# Minibinder variants against ribosomal protein eL38

The target was the eukaryotic large ribosomal subunit protein eL38.

Target sequence: MPKQIHEIKDFLLTARRKDARTVKIKKNKDMVKFKVRCSKYLYTLCVSDFEKADKLKQSLPPGLSVQDL

Starting binder sequence: QSARERLVEGFLRILERLLSRGRFDEGYAFLDDASWYLKDEEFERVAERVIIAAYRSRGSRRAFLRAVRFIKFSMGPSTAARAAEDALRALQ

Modelled complex:
């Protein structure tokens, strides 16, 4: 069951965890959804501002497997 | 039946079962999970069926609107509007 994150800063902190493995990104007409897989949980963030979503994608830690859906 | 059609049918079966049993929070959480695996048009069809199932489970306008509100939160207003319009058409 995914845990919802509400702020970009908190999502980045979660993505920096040592147990973070992959990030999935899905865009539709209204928003961009990000999901990071950690050992126990999936964590999700919804970003309605496409420019902020692009910046977040570029800010993801190197070494994570990133999958655009 | 293609693999995509089997996937969509599988999500629908689980969702309709949860909603028919009044397990709305679990149903909506599962619908949000399904949004990651479904194409936009597939999700809209599933969302339409979820709205119908939620309405039929309680027979109330409130149940309809709660389902629409969840879809709007999960996938945005455009998806919610199309799914709600289609559900209203189907319920006539």
């Amino acid at each position: 069951m995914p845990k919802q994150i509400h702020e970009i800063k908190d999502f980045l902190l979660t993505a920096r965890r040592k147990d973070a493995r992959t990030v999935k990104i899905k865009k539709n007409k209204d928003m961009v959804k990000f999901k990071v897989r950690c050992s126990k949980y999936l964590y999700t963030l919804c970003v309605s501002d496409f420019e902020k979503a692009d910046k977040l994608k570029q800010s993801l830690p190197p070494g994570l497997s990133v999958q655009d859906l | 039946q293609s693999a995509r059609e089997r996937l969509v049918e599988g999500f629908l079966r689980i969702l309709e079962r949860l909603l028919s049993r009044g397990r709305f929070d679990e149903g909506y959480a599962f619908l949000d999970d399904a949004s990651w695996y479904l194409k936009d048009e597939e999700f809209e069809r599933v969302a339409e069926r979820v709205i119908i199932a939620a309405y039929r489970s309680r027979g109330s306008r409130r149940a309809f609107l709660r389902a629409v509100r969840f879809i709007k939160f999960s996938m945005g207003p455009s998806t919610a509007a199309r799914a709600a319009e289609d559900a209203l058409r189907a319920l006539q």

All structures and changes in binding described here were predicted by computer, and none was measured at the bench.

## Asp33Asn

Asp33, in the binder's second helix, only grazed the target's Pro2. With asparagine in its place, the variant ranked about level with the starting design, which remained the parent (the best design so far).

Asn33 made a similarly faint contact with the target's Lys35. Neither side chain was much engaged, which probably explains why removing the charge mattered so little.

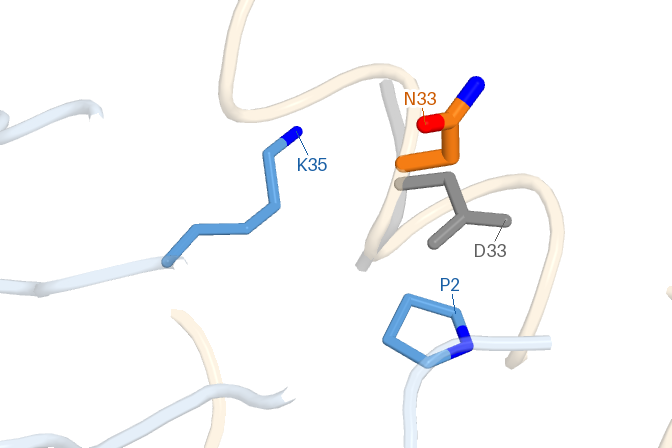
Asp33Asn near the target's Pro2 and Lys35, with the old side chain in gray, the new one in orange and target residues in blue. Throughout, dashed lines are the polar contacts of just the one model drawn; the text goes by what most predictions agree on, which may be fewer bonds.

## Gly76His

Gly76 lay in the loop between the binder's fourth and fifth helices, lightly touching the target's Asp30 and Met31. The calculation disfavored histidine here, and the parent was kept.

The variant could not be placed on the target with confidence. Glycine takes up little room and allows backbone angles that other residues resist, so a ring at this position may have crowded the target or strained the turn.

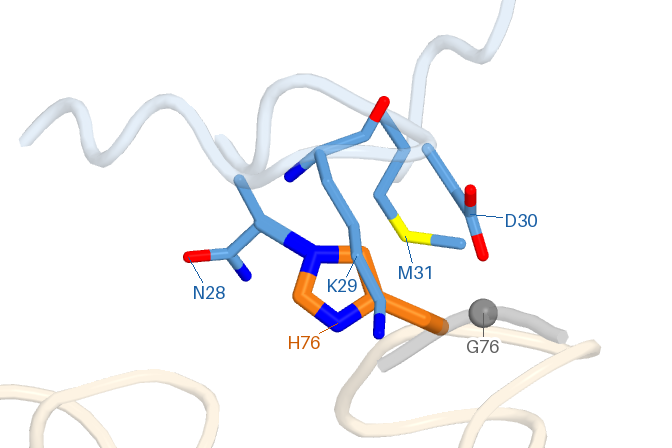
Gly76His with the target's Asn28, Lys29, Asp30 and Met31.

## Pro77Ala

Pro77, at the start of the binder's fifth helix, rested against the target's Asp30. The alanine variant ranked worse and was set aside.

No reliable binding arrangement emerged. Proline suits the first turn of a helix and restricts the backbone, so it may have held this end of the helix in shape as well as supplying a contact surface.

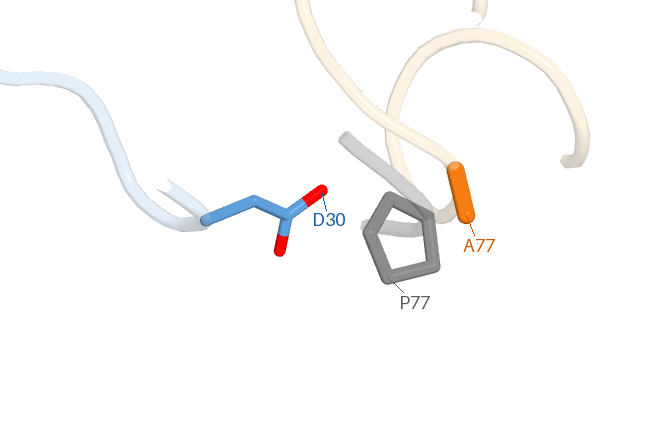
Pro77Ala beside the target's Asp30.

## Asp40Lys

Asp40, in the binder's third helix, made marginal contact with the target's Lys26 and Asn28. Reversing its charge with lysine was disfavored, leaving the parent unchanged.

The modelled complex was too uncertain for its contacts to be read. This stretch of the target is rich in lysine, so the likely cause was that repulsion had replaced a loose electrostatic attraction.

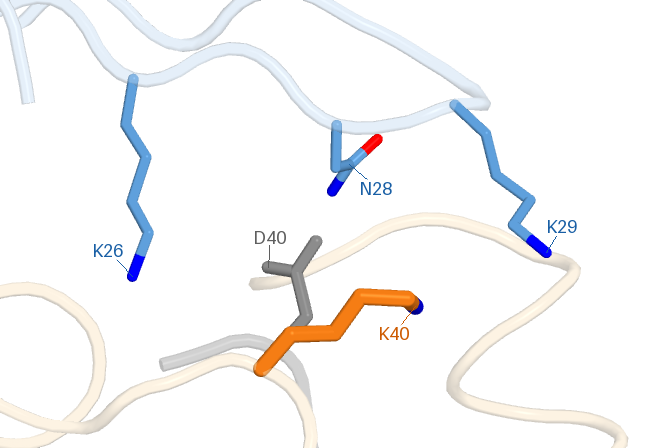
Asp40Lys with the target's Lys26, Asn28 and Lys29.

## Trp36Asp

Trp36, in the binder's second helix, lay across the target's Lys24, Lys26, Lys33, Phe34 and Lys35. Exchanging it for aspartate left the ranking essentially unchanged, and the mutation was not kept.

Asp36 formed salt bridges with the target's Lys24 and Lys35 and packed against Lys35 and Leu69. The binder's Asp32 also gained a backbone hydrogen bond and a salt bridge to that same Lys35. Lysine offers both a hydrocarbon stem for a ring to lie on and a charged tip for an acid to pair with. Here the new polar contacts apparently made up for the lost aromatic surface.

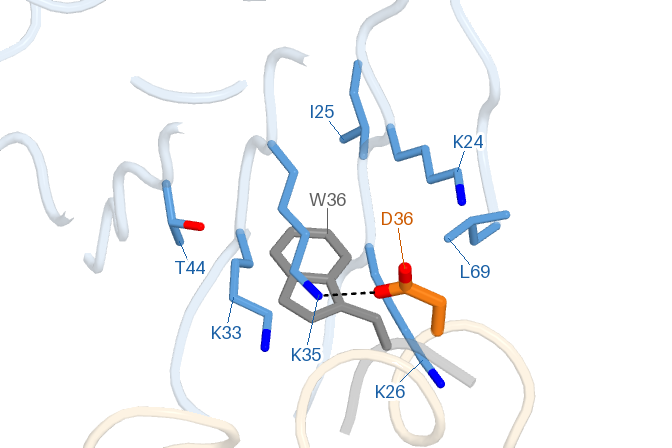
Trp36Asp among the target's Lys24, Ile25, Lys26, Lys33, Lys35, Thr44 and Leu69.

## Met75Ala

Met75, at the end of the binder's fourth helix, shared a backbone hydrogen bond with the target's Asn28. Shortening it to alanine was favored by the calculation, and this variant became the parent.

Ala75 kept the hydrogen bond. Elsewhere, the binder's Asp40 settled against the target's Asn28, while its Asp32 lost a salt bridge to the target's Lys33. The long methionine side chain was evidently unnecessary for the backbone contact, and removing it may have let the binder fit more closely around that asparagine.

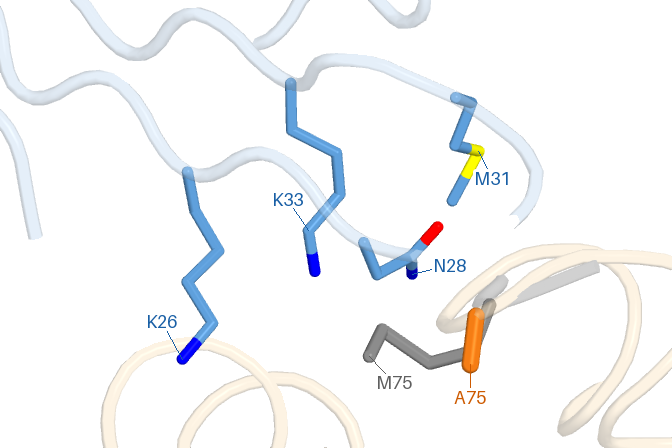
Met75Ala with the target's Lys26, Asn28, Met31 and Lys33.

## Gly76Lys

The binder's loop residue Gly76, still just brushing the target's Asp30 and Met31, was changed to lysine. The variant ranked far worse than the Met75Ala parent and was dropped.

As with histidine, no trustworthy complex was predicted. Any attraction to the target's Asp30 was not enough to compensate. Taken together, the two substitutions suggested that the turn needed the small size or backbone freedom of glycine, and the target's nearby Lys29 may have made a positive charge more costly still.

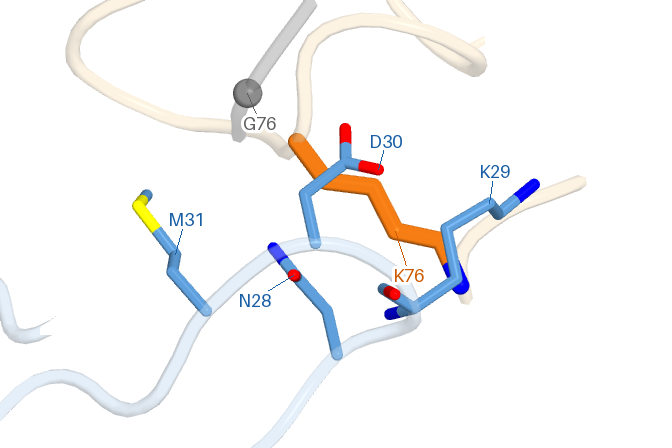
Gly76Lys laid onto the earlier design's pose, with the target's Asn28, Lys29, Asp30 and Met31.

## Trp36Asp on the Met75Ala parent

In this parent, the binder's Trp36 covered the target's Lys24, Lys26, Lys33, Phe34, Lys35 and Leu69. The calculation had no real preference between it and aspartate, so tryptophan stayed.

Asp36 again paired with the target's Lys24 and Lys35 and touched Leu69. The binder's Asp32 gained a salt bridge to the target's Lys33 and a backbone hydrogen bond to Lys35. The binder's Asp25 also met the target's Met1, while its Ser78 lost packing against the target's Lys29. Gains and losses seemed to cancel once more.

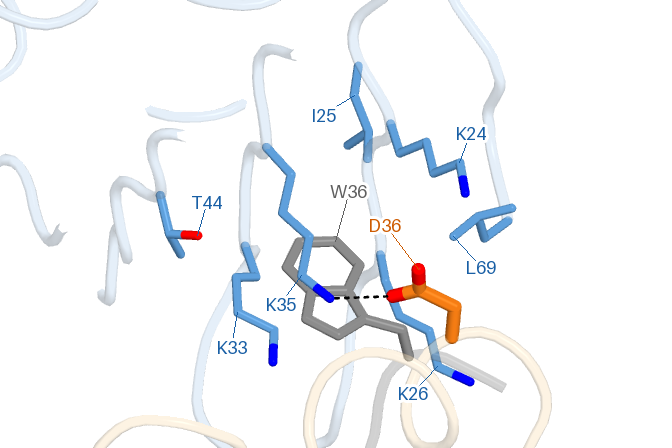
Trp36Asp in the Met75Ala background, with the target's Lys24, Ile25, Lys26, Lys33, Lys35, Thr44 and Leu69.

## Thr79Ser

Thr79, early in the binder's fifth helix, was only just in contact with the target's Lys29 and Asp30. Serine, which keeps the hydroxyl but lacks the methyl group, ranked far better. The mutation was carried forward with Met75Ala.

Ser79 touched the same residues just as lightly. Further off, the binder's Trp36 gained contact with the target's Thr44 and lost it with Lys24. These small changes did not explain so large a gain. Removing a branched side chain may have eased the seating of the helix beside the target's loop.

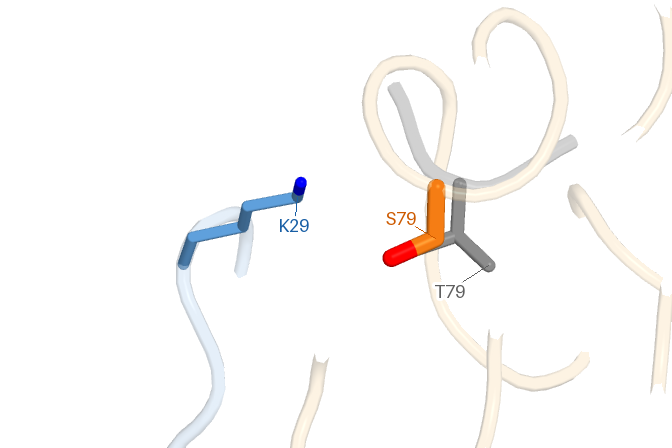
Thr79Ser near the target's Lys29.

## Phe73Met

Phe73, in the binder's fourth helix, leaned on the target's Gln4. The calculation favored methionine, and it joined Ala75 and Ser79 in the new parent.

Met73 gave up the glutamine contact and only skimmed the target's Met31, so added packing did not account for the improvement. A flexible hydrophobic side chain may simply have been easier to accommodate than a rigid ring.

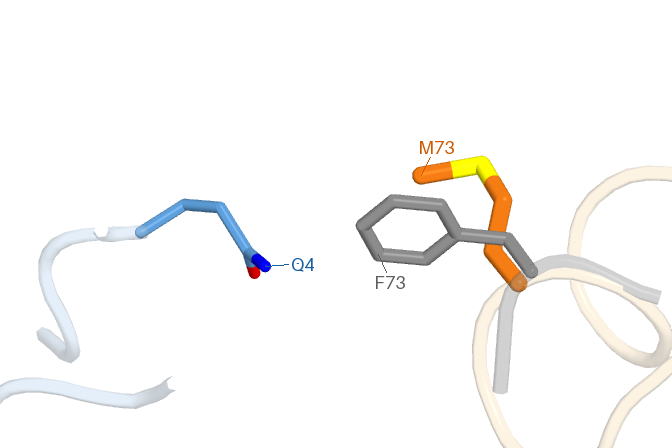
Phe73Met with the target's Gln4.

## Leu38Phe

Leu38, in the loop after the binder's second helix, made a backbone hydrogen bond with the target's Lys26. With phenylalanine there, the design ranked far worse, and leucine was retained.

The hydrogen bond survived, so the interface contacts offered no explanation. The larger ring may have disturbed the binder's own packing beneath the loop.

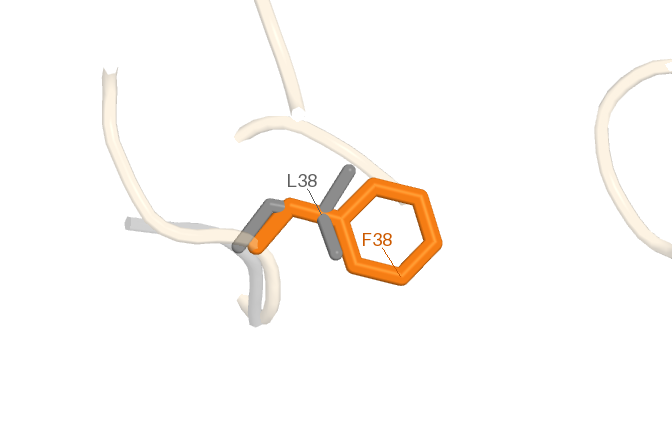
Leu38Phe, with no target residue close enough to be drawn.

## Ser35Asp

Ser35, in the binder's second helix, was hydrogen-bonded to the target's Lys33. An aspartate at this position was strongly disfavored and was not adopted.

The binder shifted on the target. Asp35 formed salt bridges with the target's Lys26, Lys33 and Lys35, packed against Lys26 and Lys35, and made a backbone hydrogen bond with Lys26. Meanwhile, the binder's Trp36 lost its hold on the target's Lys26, Lys33 and Phe34 and picked up Lys24. The new charge pairs probably came at the expense of a better overall fit, even though an acid looked well matched to the local lysines.

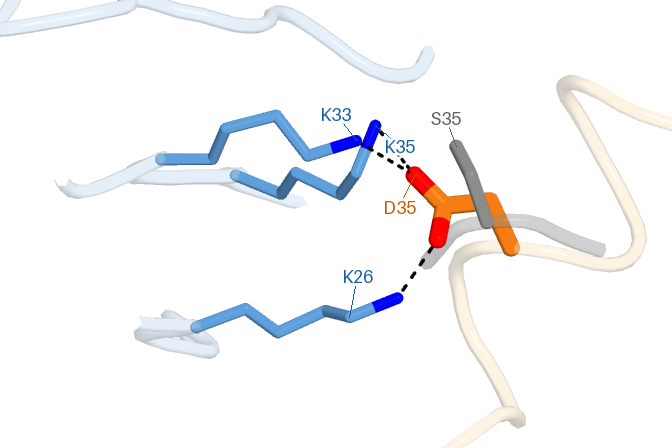
Ser35Asp with the old binder laid onto the new pose, beside the target's Lys26, Lys33 and Lys35.

## Ser78Glu

The binder's Ser78, in the fifth helix, packed against the target's Lys29 and held Asp30 through both backbone and side-chain hydrogen bonds. Glutamate ranked far below the parent, which was kept.

The prediction gave no dependable placement for this variant. A short hydroxyl side chain suits a close approach to a carboxylate. Glutamate would remove that hydrogen-bond donor and bring extra bulk and a like charge up to the target's Asp30.

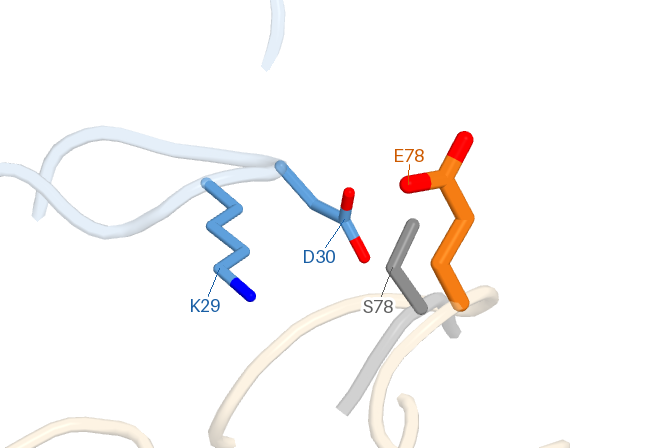
Ser78Glu beside the target's Lys29 and Asp30.

## Glu44Arg

Glu44, in the binder's third helix, formed a salt bridge with the target's Lys29. The calculation strongly disfavored the switch to arginine, and glutamate remained.

Arg44 found no consistent partner on the target, and the binder's Asp40 lost its packing against the target's Lys29. A new backbone hydrogen bond between the binder's Ser79 and the target's Asp30 did not make up the difference. As with Asp40Lys, the result suggested that this face of the third helix needed to stay acidic.

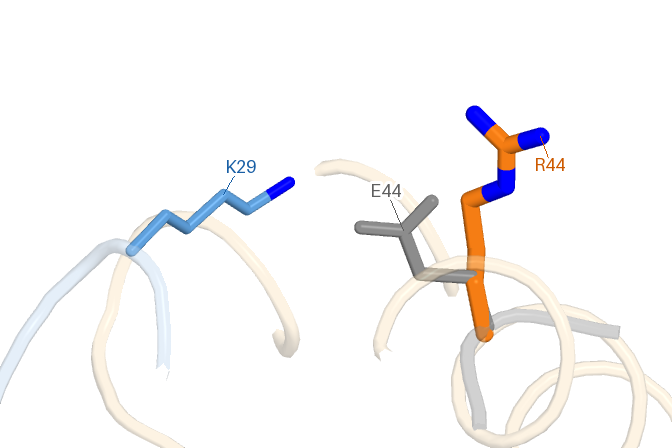
Glu44Arg with the target's Lys29.

## Tyr37Ala

Tyr37, at the end of the binder's second helix, sat against Leu69, the target's last residue. Cutting it back to alanine made no appreciable difference to the ranking, and the parent stood.

Ala37 lost the leucine contact and only grazed the target's Lys26, while the binder's Asp32 regained its salt bridge to the target's Lys33. The tyrosine's packing appeared dispensable, or at least replaceable by that charge pair.

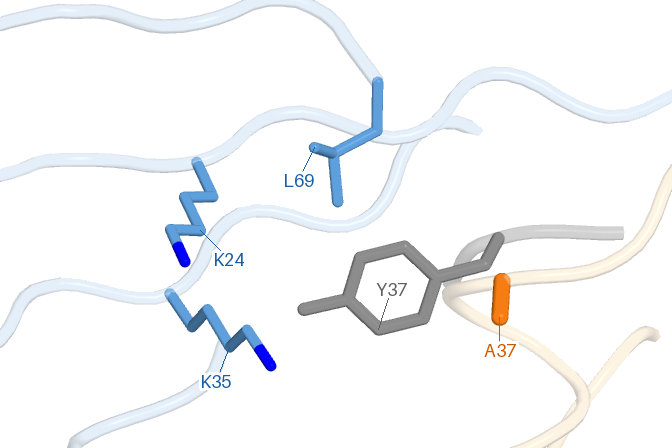
Tyr37Ala with the target's Lys24, Lys35 and Leu69.

## Tyr37Phe

The same binder tyrosine, resting on the target's Leu69, was next changed to phenylalanine, removing only its hydroxyl. This variant ranked worse and was discarded.

Like alanine, Phe37 left the target's Leu69 and made slight contact with Lys26, so the loss of that packing could not by itself explain the drop. This time the binder's Asp32 gained no salt bridge, which may have been the difference. A wholly nonpolar ring may also have suited these charged surroundings poorly.

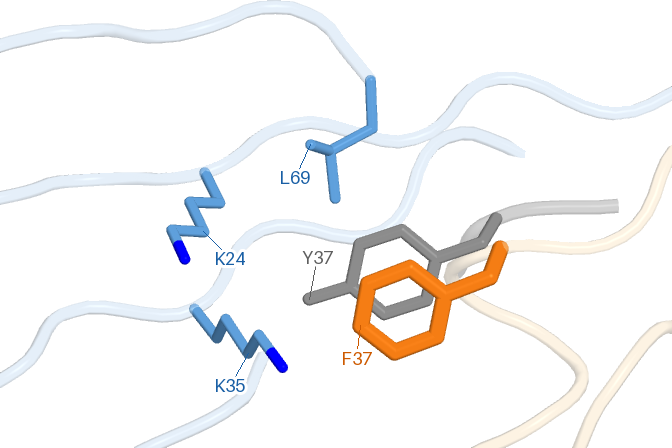
Tyr37Phe with the target's Lys24, Lys35 and Leu69.

## Trp36Asp on the Phe73Met, Met75Ala, Thr79Ser parent

The binder's Trp36 now spanned the target's Lys26, Lys33, Phe34, Lys35 and Leu69. In this background aspartate was disfavored, and the parent was retained.

Asp36 packed against the target's Lys35 and Leu69 and formed a salt bridge with Lys35, but lacked the bridge to Lys24 seen earlier. The binder's Asp32 gained salt bridges to the target's Lys33 and Lys35 and a backbone hydrogen bond to Lys35, while its Ser35 lost the hydrogen bond to the target's Lys33. The polar contacts apparently no longer offset the missing ring, so a mutation that had been neutral in earlier parents carried a cost in this one.

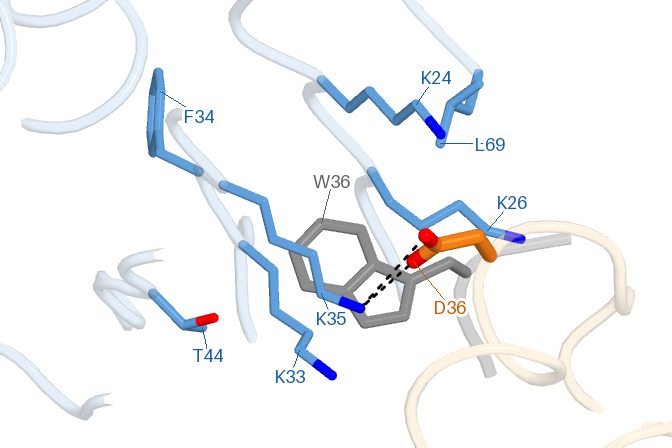
Trp36Asp in the triple-mutant background, with the target's Lys24, Lys26, Lys33, Phe34, Lys35, Thr44 and Leu69.

## The final design

The best design overall carried Phe73Met, Met75Ala and Thr79Ser. It ranked far better than the starting binder, and its interface was predicted with confidence.

Final binder sequence: QSARERLVEGFLRILERLLSRGRFDEGYAFLDDASWYLKDEEFERVAERVIIAAYRSRGSRRAFLRAVRFIKMSAGPSSAARAAEDALRALQ

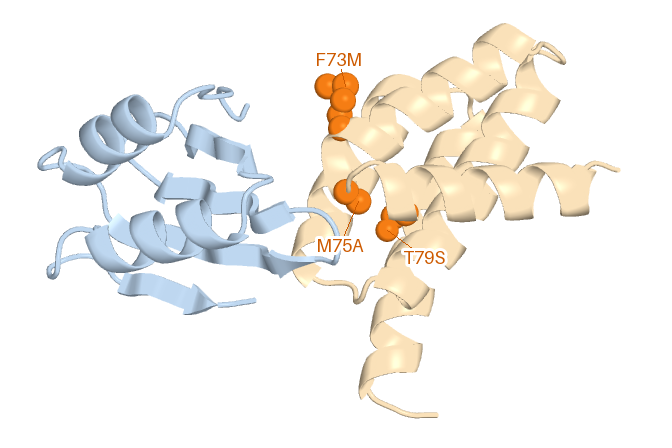
The final complex, with the target in pale blue, the binder in pale orange and the side chains that differ from the start as orange spheres.

## What the predictions favored against eL38

The modelled site was a lysine-rich pair of target strands and the loop joining them. On the strands, the predictions favored a broad aromatic side chain at binder position 36, lying over the target's Lys26, Lys33, Phe34 and Lys35, although aspartate matched it in earlier parents. Beside it they favored a small, neutral Ser35 bonded to the target's Lys33. Backbone hydrogen bonds joined the binder's Leu38, Ser74 and Ala75 to the target's Lys26, Lys33 and Asn28, respectively.

Around the target's loop, the calculation preferred the binder's acidic Asp40 and Glu44 facing the target's Lys29, and its Gly76, Pro77 and Ser78 fitted closely to the target's Asp30. The improvements all came from lighter side chains in or near this binder segment: methionine at 73, alanine at 75 and serine at 79. Binder position 33 tolerated asparagine, and position 37 tolerated alanine.

The predictions argued against positive charge at binder positions 40 and 44, bulky residues at 76, alanine in place of Pro77, and phenylalanine at 37 or 38. They also disfavored acids at 35 and 78, despite the target's many lysines. Extra salt bridges did not by themselves improve predicted binding, and preserving the close fit appeared to matter more.